Antibody recognition of an actinomycete (2Fe-2S)-binding protein

Target, the (2Fe-2S)-binding protein: MATLSWNGRNVEVGSMPTVPLLDVLREELGDKSPKPGCHEGRCGSCTVLLDGEPVLSCLVPLGRALDGKVTTLVAASQGAPEAEGIAEVQTAFARAGAVQCGVCSPGMILATRALLDEHPHATSEQTLEALVNNLCRCTGYQKILEAVATLATDGSEDNDG

Starting antibody Fv, with heavy (H:) and light (L:) chains each numbered sequentially and unprefixed residues belonging to the target: VH: EVKLVESGGDLVKPGGSLKLSCAASGFNFDLYSMSWVRQTPDKRLEWVATITNDGSKKYYPDSVKGRFTISRDNAKNTLYLQIDSLKSEDTAIYFCARASGLTYKMYWGQGTSVTVSS VL: DIVMTQSPATLSVTPGDRVSLSCRASQTISNSLHWYQQKSHESPRLLIKFASKLLSGIPSRFSGSGSGSDFTLSINSVEPEDVGVYYCQNYYQYPFTFGGGTKLEIK

This is the structural model for those sequences.
């Protein structure tokens, strides 16, 4: 048995260290928010945060995630402090109408959370760079850029105003 | 510019009630969780309530649960704290705070003073 | 509830001193600890989030370290404007308890 930090909780897991983190989250912990990869190989549907950085949970063995902090999209519904930023991104995306296909949206939300944690005033260029690997069939990043711009400028002390 | 302005603090007797308000401006209020934190006369800080951005969940410590009710009106950009069955230990300055996991700045108001005295 | 114990209660220093403020949690809280500064007649302000991440606009003389249950706020060369009370806060789980504070003052 090993201890995994999952959405601000320490949980015991019994899977072997070589098992993909995605499988541990989905099958052992019942967290279905990270999705298996899309058949097109281009969306980050299994994206989770490990120590605040986006990782593909299907490519990360459990052993590499131990002693780290794993954050998934369901953290937002739990009201945990680590989830507050995710809820803010989700709400901004919904208001801008930036809901992409259901397979891509969890990864895009988490990648945006990580972007804004590192760059609270992220520009459109920084946003496009950070999300380049989260392509979505629903063409166009305009609504996502609008949502990120809202969060990046909201309550800024330096809005050139 | 983010502004949080608390009001409604007063001198009240034990067992009384107050409703505190926090007027928010300078940001999209309905995107963020909001909290109340109080500072007692001995300078200790105590978190007393959090409400999610859409108001769907509310959290309290056991010391105030059942007596305090946090609420928000996103159309009016206003956060509220209803304080019932006041006790002398509720004497404090009550701060409104925007608690955001995306920004690394916490925004606090200036506080409103509540005194519970016979 | 997680109890946050700060020491010392008061720290009297000379400008330029290196100081360390201690915060201990009654159980492991990983790195989910915030440090606040409150100057006289002001609201508290966040200095450091998640034990070690210094907020933008906070002087680089401030740093945070620690994980688990033992945490330290360090000021490597105290300035007169650093006078105030410093609080740690558990941000690991509800209730989000604060330490009792360390008052920093100039001799």
């Amino acid at each position: 048995m090993a201890t995994l930090s999952w959405n601000g909780r320490n949980v015991e897991v019994g899977s072997m260290p070589t098992v993909p983190l995605l499988d541990v989250l989905r099958e052992e912990l019942g967290d279905k928010s990270p999705k298996p990869g899309c058949h097109e190989g281009r969306c980050g549907s299994c994206t989770v945060l490990l120590d605040g950085e986006p990782v593909l949970s299907c490519l990360v063995p459990l052993g590499r995630a131990l002693d780290g902090k794993v954050t998934t999209l369901v953290a937002a519904s739990q009201g945990a402090p680590e989830a507050e930023g995710i809820a803010e991104v989700q709400t901004a995306f919904a208001r801008a109408g930036a809901v992409q296909c259901g397979v891509c949206s969890p990864g895009m939300i988490l990648a945006t959370r990580a972007l804004l944690d590192e760059h609270p005033h992220a520009t459109s260029e920084q946003t496009l760079e950070a999300l380049v690997n989260n392509l979505c069939r629903c063409t166009g990043y305009q609504k996502i850029l609008e949502a990120v711009a809202t969060l990046a400028t909201d309550g800024s002390e330096d809005n050139d105003g | 510019e983010v502004k949080l302005v608390e009001s409604g603090g007063d001198l009240v007797k034990p067992g009384g009630s107050l409703k505190l308000s926090c007027a928010a401006s300078g940001f999209n209020f309905d995107l963020y969780s909001m909290s109340w934190v109080r500072q007692t006369p001995d300078k200790r800080l105590e978190w007393v309530a959090t409400i999610t951005n859409d108001g769907s969940k509310k959290y309290y410590p056991d010391s105030v649960k059942g007596r305090f009710t946090i609420s928000r009106d996103n159309a009016k950009n206003t956060l509220y704290l209803q304080i019932d069955s006041l006790k002398s230990e509720d004497t404090a300055i009550y701060f409104c705070a925007r608690a955001s996991g995306l920004t690394y700045k916490m925004y606090w108001g200036q506080g409103t003073s509540v005194t519970v005295s016979s | 509830d997680i109890v946050m114990t700060q020491s010392p209660a008061t720290l009297s220093v000379t400008p330029g001193d290196r100081v360390s403020l201690s915060c201990r949690a009654s159980q492991t809280i990983s790195n989910s600890l915030h440090w606040y500064q409150q100057k006289s007649h002001e609201s508290p302000r966040l200095l450091i989030k998640f034990a070690s991440k210094l907020l933008s606009g906070i002087p680089s003389r401030f740093s945070g370290s620690g994980s688990g249950s033992d945490f330290t706020l360090s000021i490597n060369s105290v300035e007169p404007e650093d006078v105030g009370v410093y609080y740690c806060q558990n941000y690991y789980q509800y209730p989000f308890t604060f330490g009792g504070g360390t008052k920093l003052e100039i001799k």

All structures and binding effects described here are computed predictions, not experimental findings.

Round 1. H:Leu31Ser shortens a CDR-H1 residue that rests against Thr91 and Arg95 on a target helix. If this change is made, the target is predicted to find the antibody a much looser partner. No reliable binding geometry emerges. Serine is probably too small and polar to cover the threonine methyl group and the arginine's hydrocarbon stem.

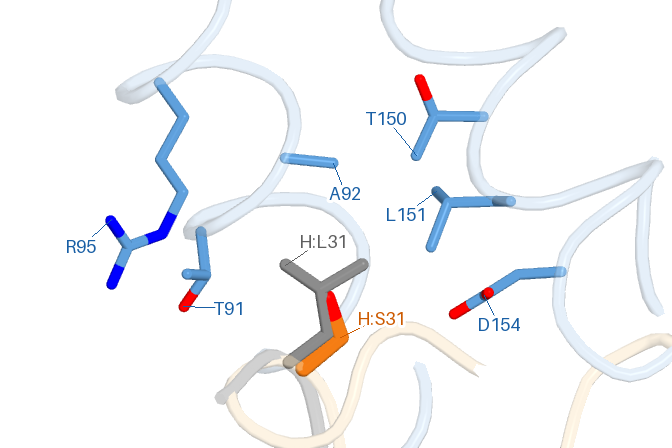
H:Leu31Ser laid onto the earlier pose near Thr91 and Arg95, with the old side chain gray, the new one orange and target residues blue. Here and below, any dashes link polar atoms that lie close in one sampled model; the text follows the consensus of the predictions, so the two can differ.

Round 2. H:Gly26Ser adds a side chain where CDR-H1 only grazes Asp154 and Gly155. With this variant, binding is expected to stay about level with the starting design, which is retained. Serine still brushes Gly155, while L:Tyr91 loses its packing on Pro81 and L:Tyr92 its hydrogen bond to Asn10. Position 26 seems too peripheral to matter much.

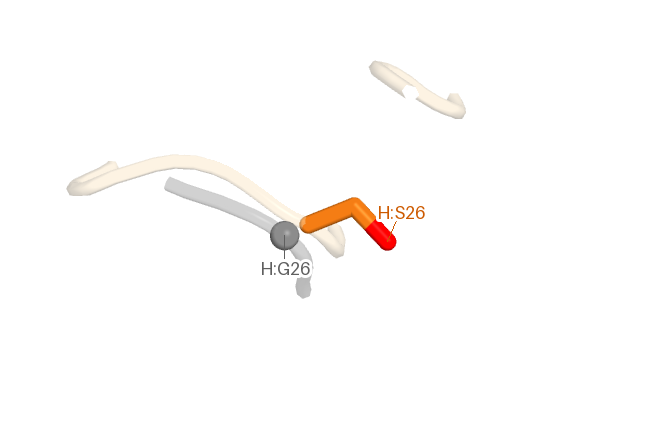
H:Gly26Ser, with no target residue close enough to be drawn.

Round 3. H:Tyr32Leu + H:Ser33Gly alters neighbors in CDR-H1. The tyrosine lies against Glu88 and Asp154 and hydrogen-bonds to the latter; the serine scarcely reaches Glu84. According to the prediction, the variant binds far worse than the starting design, and it has no dependable pose. Leucine cannot donate a side-chain hydrogen bond and glycine may loosen the loop, but their effects cannot be separated here.

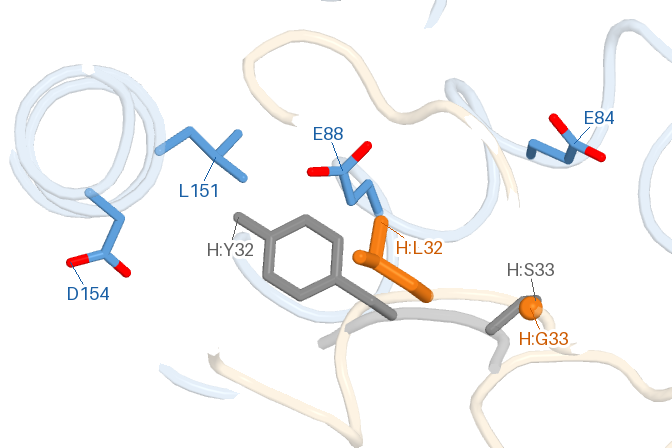
H:Tyr32Leu + H:Ser33Gly beside Glu84, Glu88 and Asp154.

Round 4. H:Gly101Asn replaces a CDR-H3 glycine whose backbone hydrogen-bonds to Arg113. The target is predicted to find this an essentially unchanged partner, so glycine stays. That bond disappears, as does the packing of L:Tyr91 on Pro81, and asparagine only skims Glu84 and Asp117. The backbone bond appears dispensable.

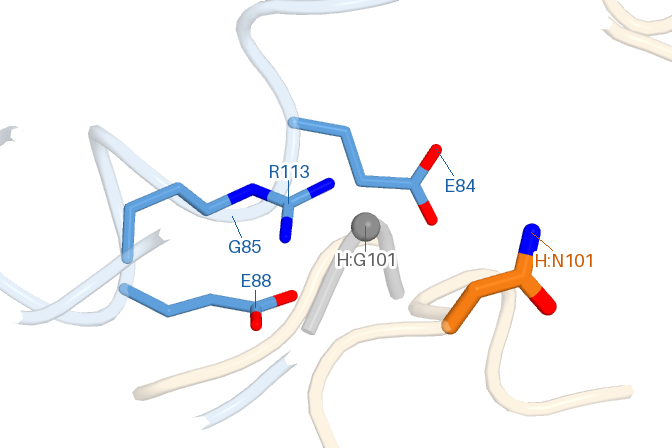
H:Gly101Asn near Glu84, Gly85, Glu88 and Arg113.

Round 5. H:Tyr32Leu + H:Ser100Ala removes the tyrosine that meets Glu88 and Asp154, along with a CDR-H3 hydroxyl bonded to Glu88. Binding is expected to fall far below that of the starting design. Again the model settles on no credible arrangement. H:Tyr32Leu, shared with round 3, is the natural suspect, although it is never tested alone and both pairs also remove a serine near the target's acidic side chains.

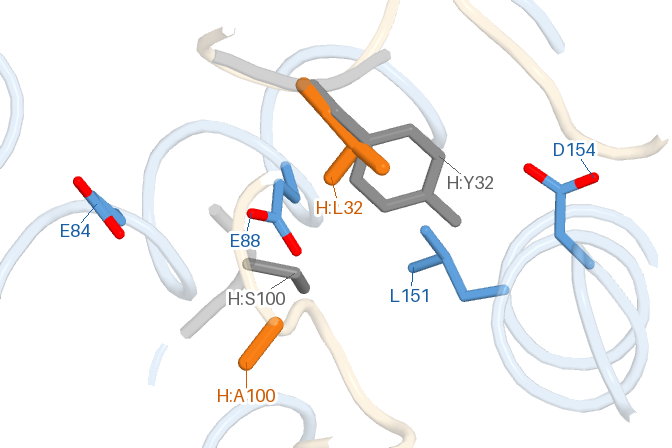
H:Tyr32Leu + H:Ser100Ala laid onto the earlier pose near Glu84, Glu88 and Asp154.

Round 6. H:Leu102Ala + H:Lys105Arg changes CDR-H3. The leucine nestles among Gly85, Glu88, Arg113 and Leu116, whereas the lysine has no lasting target contact. The prediction has this variant binding worse than the starting design. The antibody adopts a different pose, in which alanine touches Arg113 and bonds to Asp117 through its backbone, and arginine forms a salt bridge with Glu118. Leucine's bulk may be what seats the loop between the target helices, though the arginine could also drive the shift.

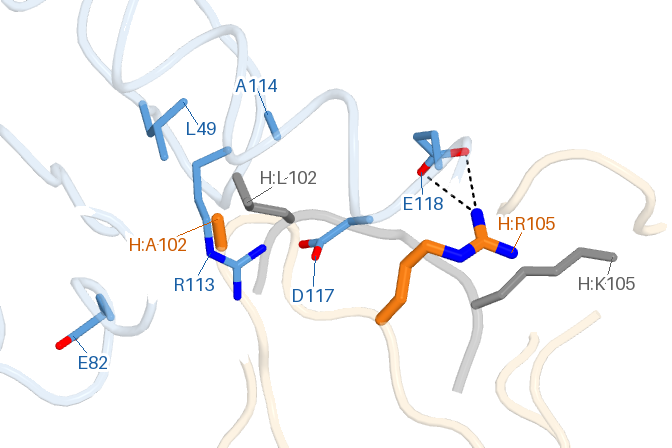
H:Leu102Ala + H:Lys105Arg near Arg113, Asp117 and Glu118, with the old binder laid onto the new pose.

Round 7. H:Gly101Ala puts a methyl group on the glycine that bonds to Arg113. The modelled result is a partner about as tight as the starting design, which is kept. Alanine lies against Glu84 and gives up the backbone bond, apparently an even exchange.

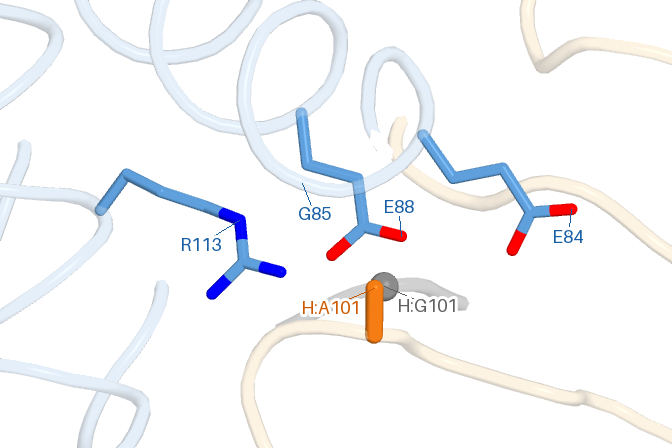
H:Gly101Ala near Glu84, Glu88 and Arg113.

Round 8. H:Gly101Phe places an aromatic ring at the same Arg113-facing position. Binding is expected to remain roughly level, and the change is not adopted. Phenylalanine makes only glancing contact with Asp117, and L:Tyr92 loses its bond to Asn10. Since small, polar and bulky replacements fare alike, position 101 probably has no snug pocket to fill.

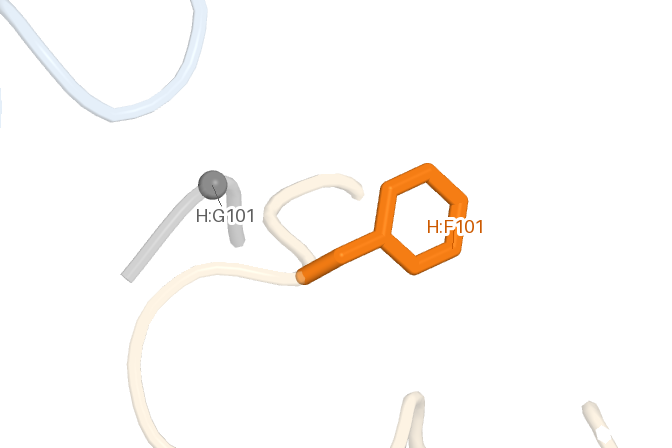
H:Gly101Phe with the old binder laid onto the new pose and no target residue near enough to be drawn.

Round 9. H:Leu102Val + L:Tyr94Val shortens the leucine set among Gly85, Glu88, Arg113 and Leu116, and replaces a CDR-L3 tyrosine that just reaches Gly79. By the prediction, the variant binds worse than the starting design. H:Val102 keeps leucine's neighbors, adds Val89 and makes backbone hydrogen bonds to Glu88 and Asp117; L:Val94 has no consistent contact. These contacts do not explain the decline, and either change could be responsible.

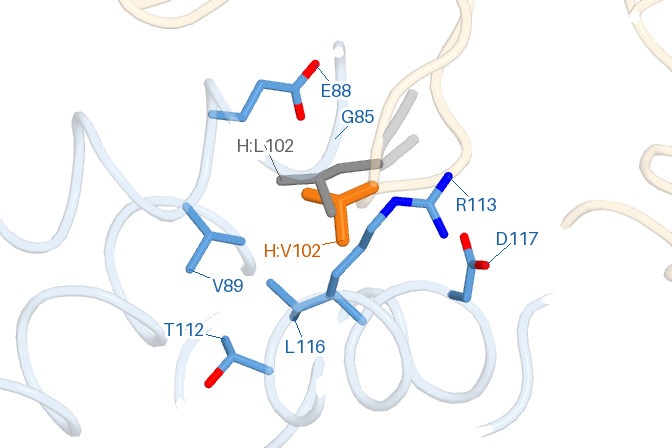
H:Leu102Val among Gly85, Glu88, Val89, Arg113, Leu116 and Asp117.

Round 10. L:Tyr92Lys replaces a CDR-L3 residue hydrogen-bonded to Asn10 on a target strand. The target is predicted to find the antibody neither tighter nor looser to any clear degree, so tyrosine remains. Lysine finds no stable partner, while H:Lys105 and L:Ser56 come to rest on Asp158. The Asn10 bond may be worth little, or the new contacts may offset its loss.

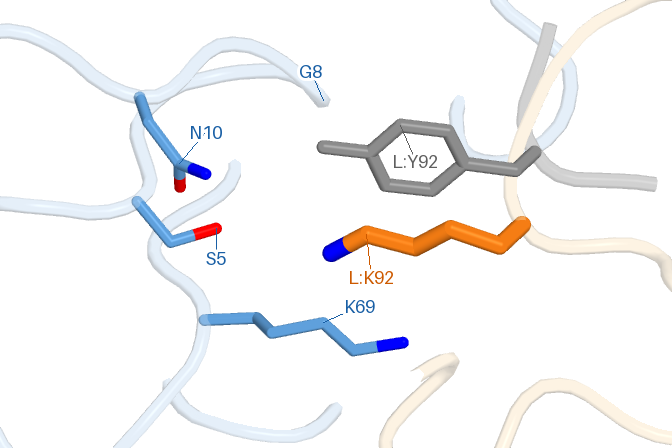
L:Tyr92Lys near Ser5, Gly8, Asn10 and Lys69.

Round 11. L:Ser30Thr adds a methyl group to a CDR-L1 residue in faint contact with Lys69. Binding is expected to stay close to that of the starting design, still the best design so far. Threonine leans on Gly68 in a target loop, while L:Tyr91 loses contact with Pro81. This edge of the interface seems to accept either small hydroxyl side chain.

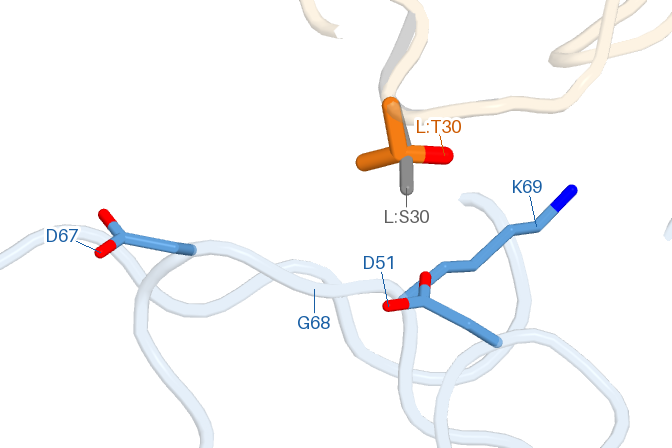
L:Ser30Thr near Gly68 and Lys69, with the old binder laid onto the new pose.

Round 12. H:Ala99Ile enlarges a residue near the base of CDR-H3 that lightly brushes Glu84. According to the prediction, the variant binds better, and it becomes the best design so far. Isoleucine itself makes no persistent target contact. Instead, the H:Leu102 backbone gains a hydrogen bond to Glu88, L:Ser30 settles against Lys69, and L:Tyr92 against Gly8. The branched side chain plausibly acts indirectly, bracing the loop within the antibody.

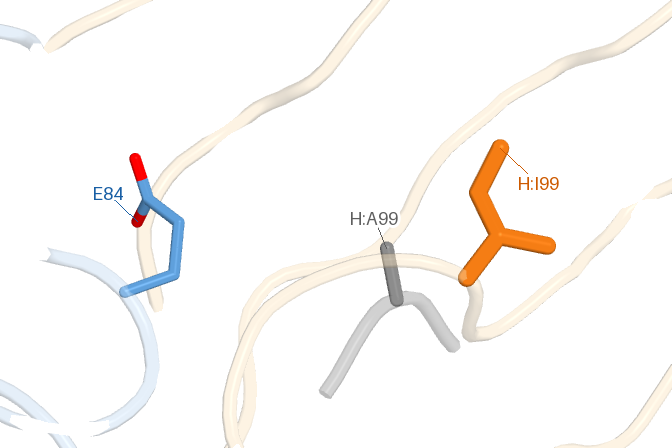
H:Ala99Ile near Glu84.

Round 13. H:Ser33Gly is made alone on the H:Ile99 design, where the serine now touches and hydrogen-bonds to Glu84. The target is predicted to find this a looser partner, so serine is kept. Glycine leaves the target uncontacted. H:Ser100 and L:Tyr91 gain bonds to Glu88 and Glu84 respectively, but H:Leu102 loses its bond to Glu88, and H:Tyr32 and H:Tyr104 lose contacts with Leu151. The serine probably both satisfies a carboxylate and steadies the surrounding loops.

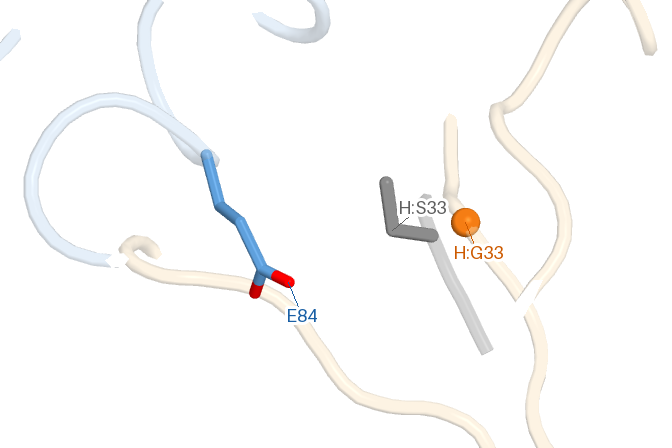
H:Ser33Gly near Glu84.

Round 14. L:Tyr94Phe removes the hydroxyl from a tyrosine that, in the best design so far, lies over Gly79 and Pro81 and hydrogen-bonds to Glu84. Binding is expected to decrease sharply, and the change is dropped. Phenylalanine retains only Pro81. H:Tyr32 and H:Tyr104 lose their contacts with Leu151, and H:Tyr104 leaves Pro120, despite new bonds from CDR-H3 to Glu88, Arg113 and Asp158. The hydroxyl's bond to Glu84 likely helps position the whole antibody; the valine of round 9 also lacks this group, though the bond had not formed in that background.

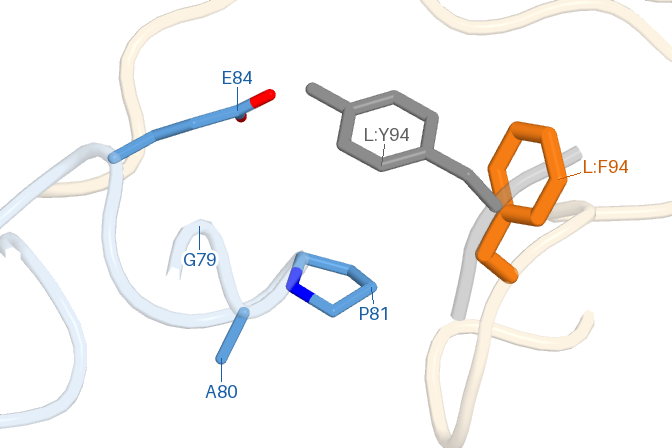
L:Tyr94Phe near Gly79, Pro81 and Glu84.

Round 15. L:Lys53Arg + L:Phe96Leu changes a CDR-L2 lysine, now salt-bridged to Glu118, and a CDR-L3 phenylalanine resting on Pro81. The prediction has this variant binding better than the best design so far, and both changes are carried forward. Arginine pairs instead with the target's Glu53, on a strand, and leucine preserves the Pro81 contact. Arginine's longer reach may suit this acidic patch, and leucine may fit more easily beside the proline, but neither can be credited alone.

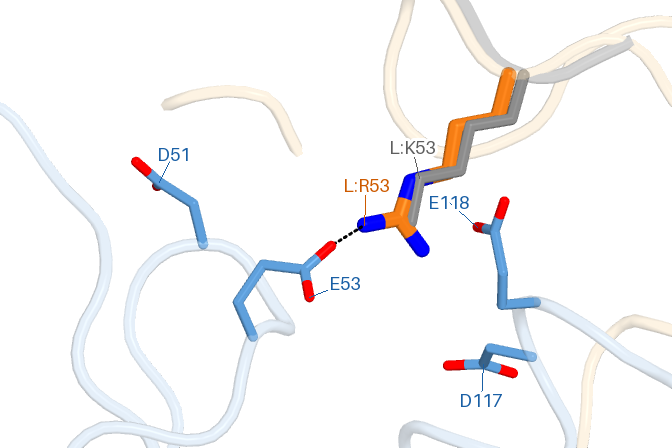
L:Lys53Arg near the target's Asp51, Glu53, Asp117 and Glu118.

The best design overall carries H:Ala99Ile + L:Lys53Arg + L:Phe96Leu and is predicted to bind far better than the starting antibody, with a confidently modelled interface.

Its sequence: VH: EVKLVESGGDLVKPGGSLKLSCAASGFNFDLYSMSWVRQTPDKRLEWVATITNDGSKKYYPDSVKGRFTISRDNAKNTLYLQIDSLKSEDTAIYFCARISGLTYKMYWGQGTSVTVSS VL: DIVMTQSPATLSVTPGDRVSLSCRASQTISNSLHWYQQKSHESPRLLIKFASRLLSGIPSRFSGSGSGSDFTLSINSVEPEDVGVYYCQNYYQYPLTFGGGTKLEIK

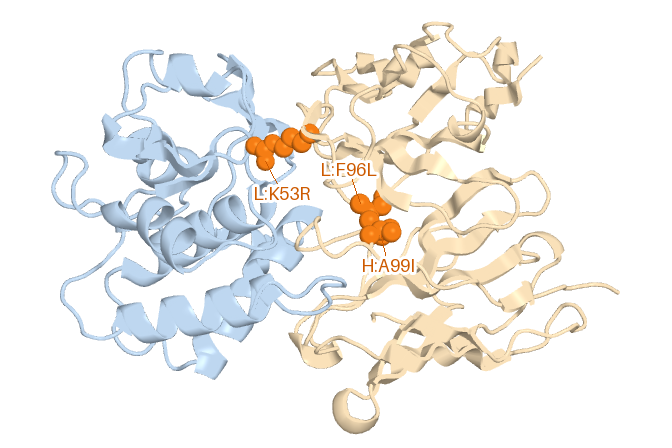
The final complex, with the target pale blue, the binder pale orange and side chains that differ from the start shown as orange spheres.

The predictions favor a binder that meets this target's acidic helical surface with hydrogen-bond donors and covers the nonpolar patches alongside. The clearest preferences are for leucine at H:31 against Thr91 and Arg95, tyrosine at L:94 with its hydroxyl on Glu84, and serine at H:33, which bonds to Glu88 in the final model. Paired changes also suggest keeping tyrosine at H:32 beside Asp154 and leucine at H:102 between the helices bearing Glu88 and Leu116.

The modelled gains come from isoleucine at H:99, apparently as loop support, and from arginine at L:53 together with leucine at L:96. Positions H:26, H:101, L:30 and L:92 tolerate the replacements tried without predicted benefit. The predictions argue against shrinking the central hydrophobic side chains, stripping hydroxyls that face Glu84 and Glu88, or assuming that additional contacts mean tighter binding.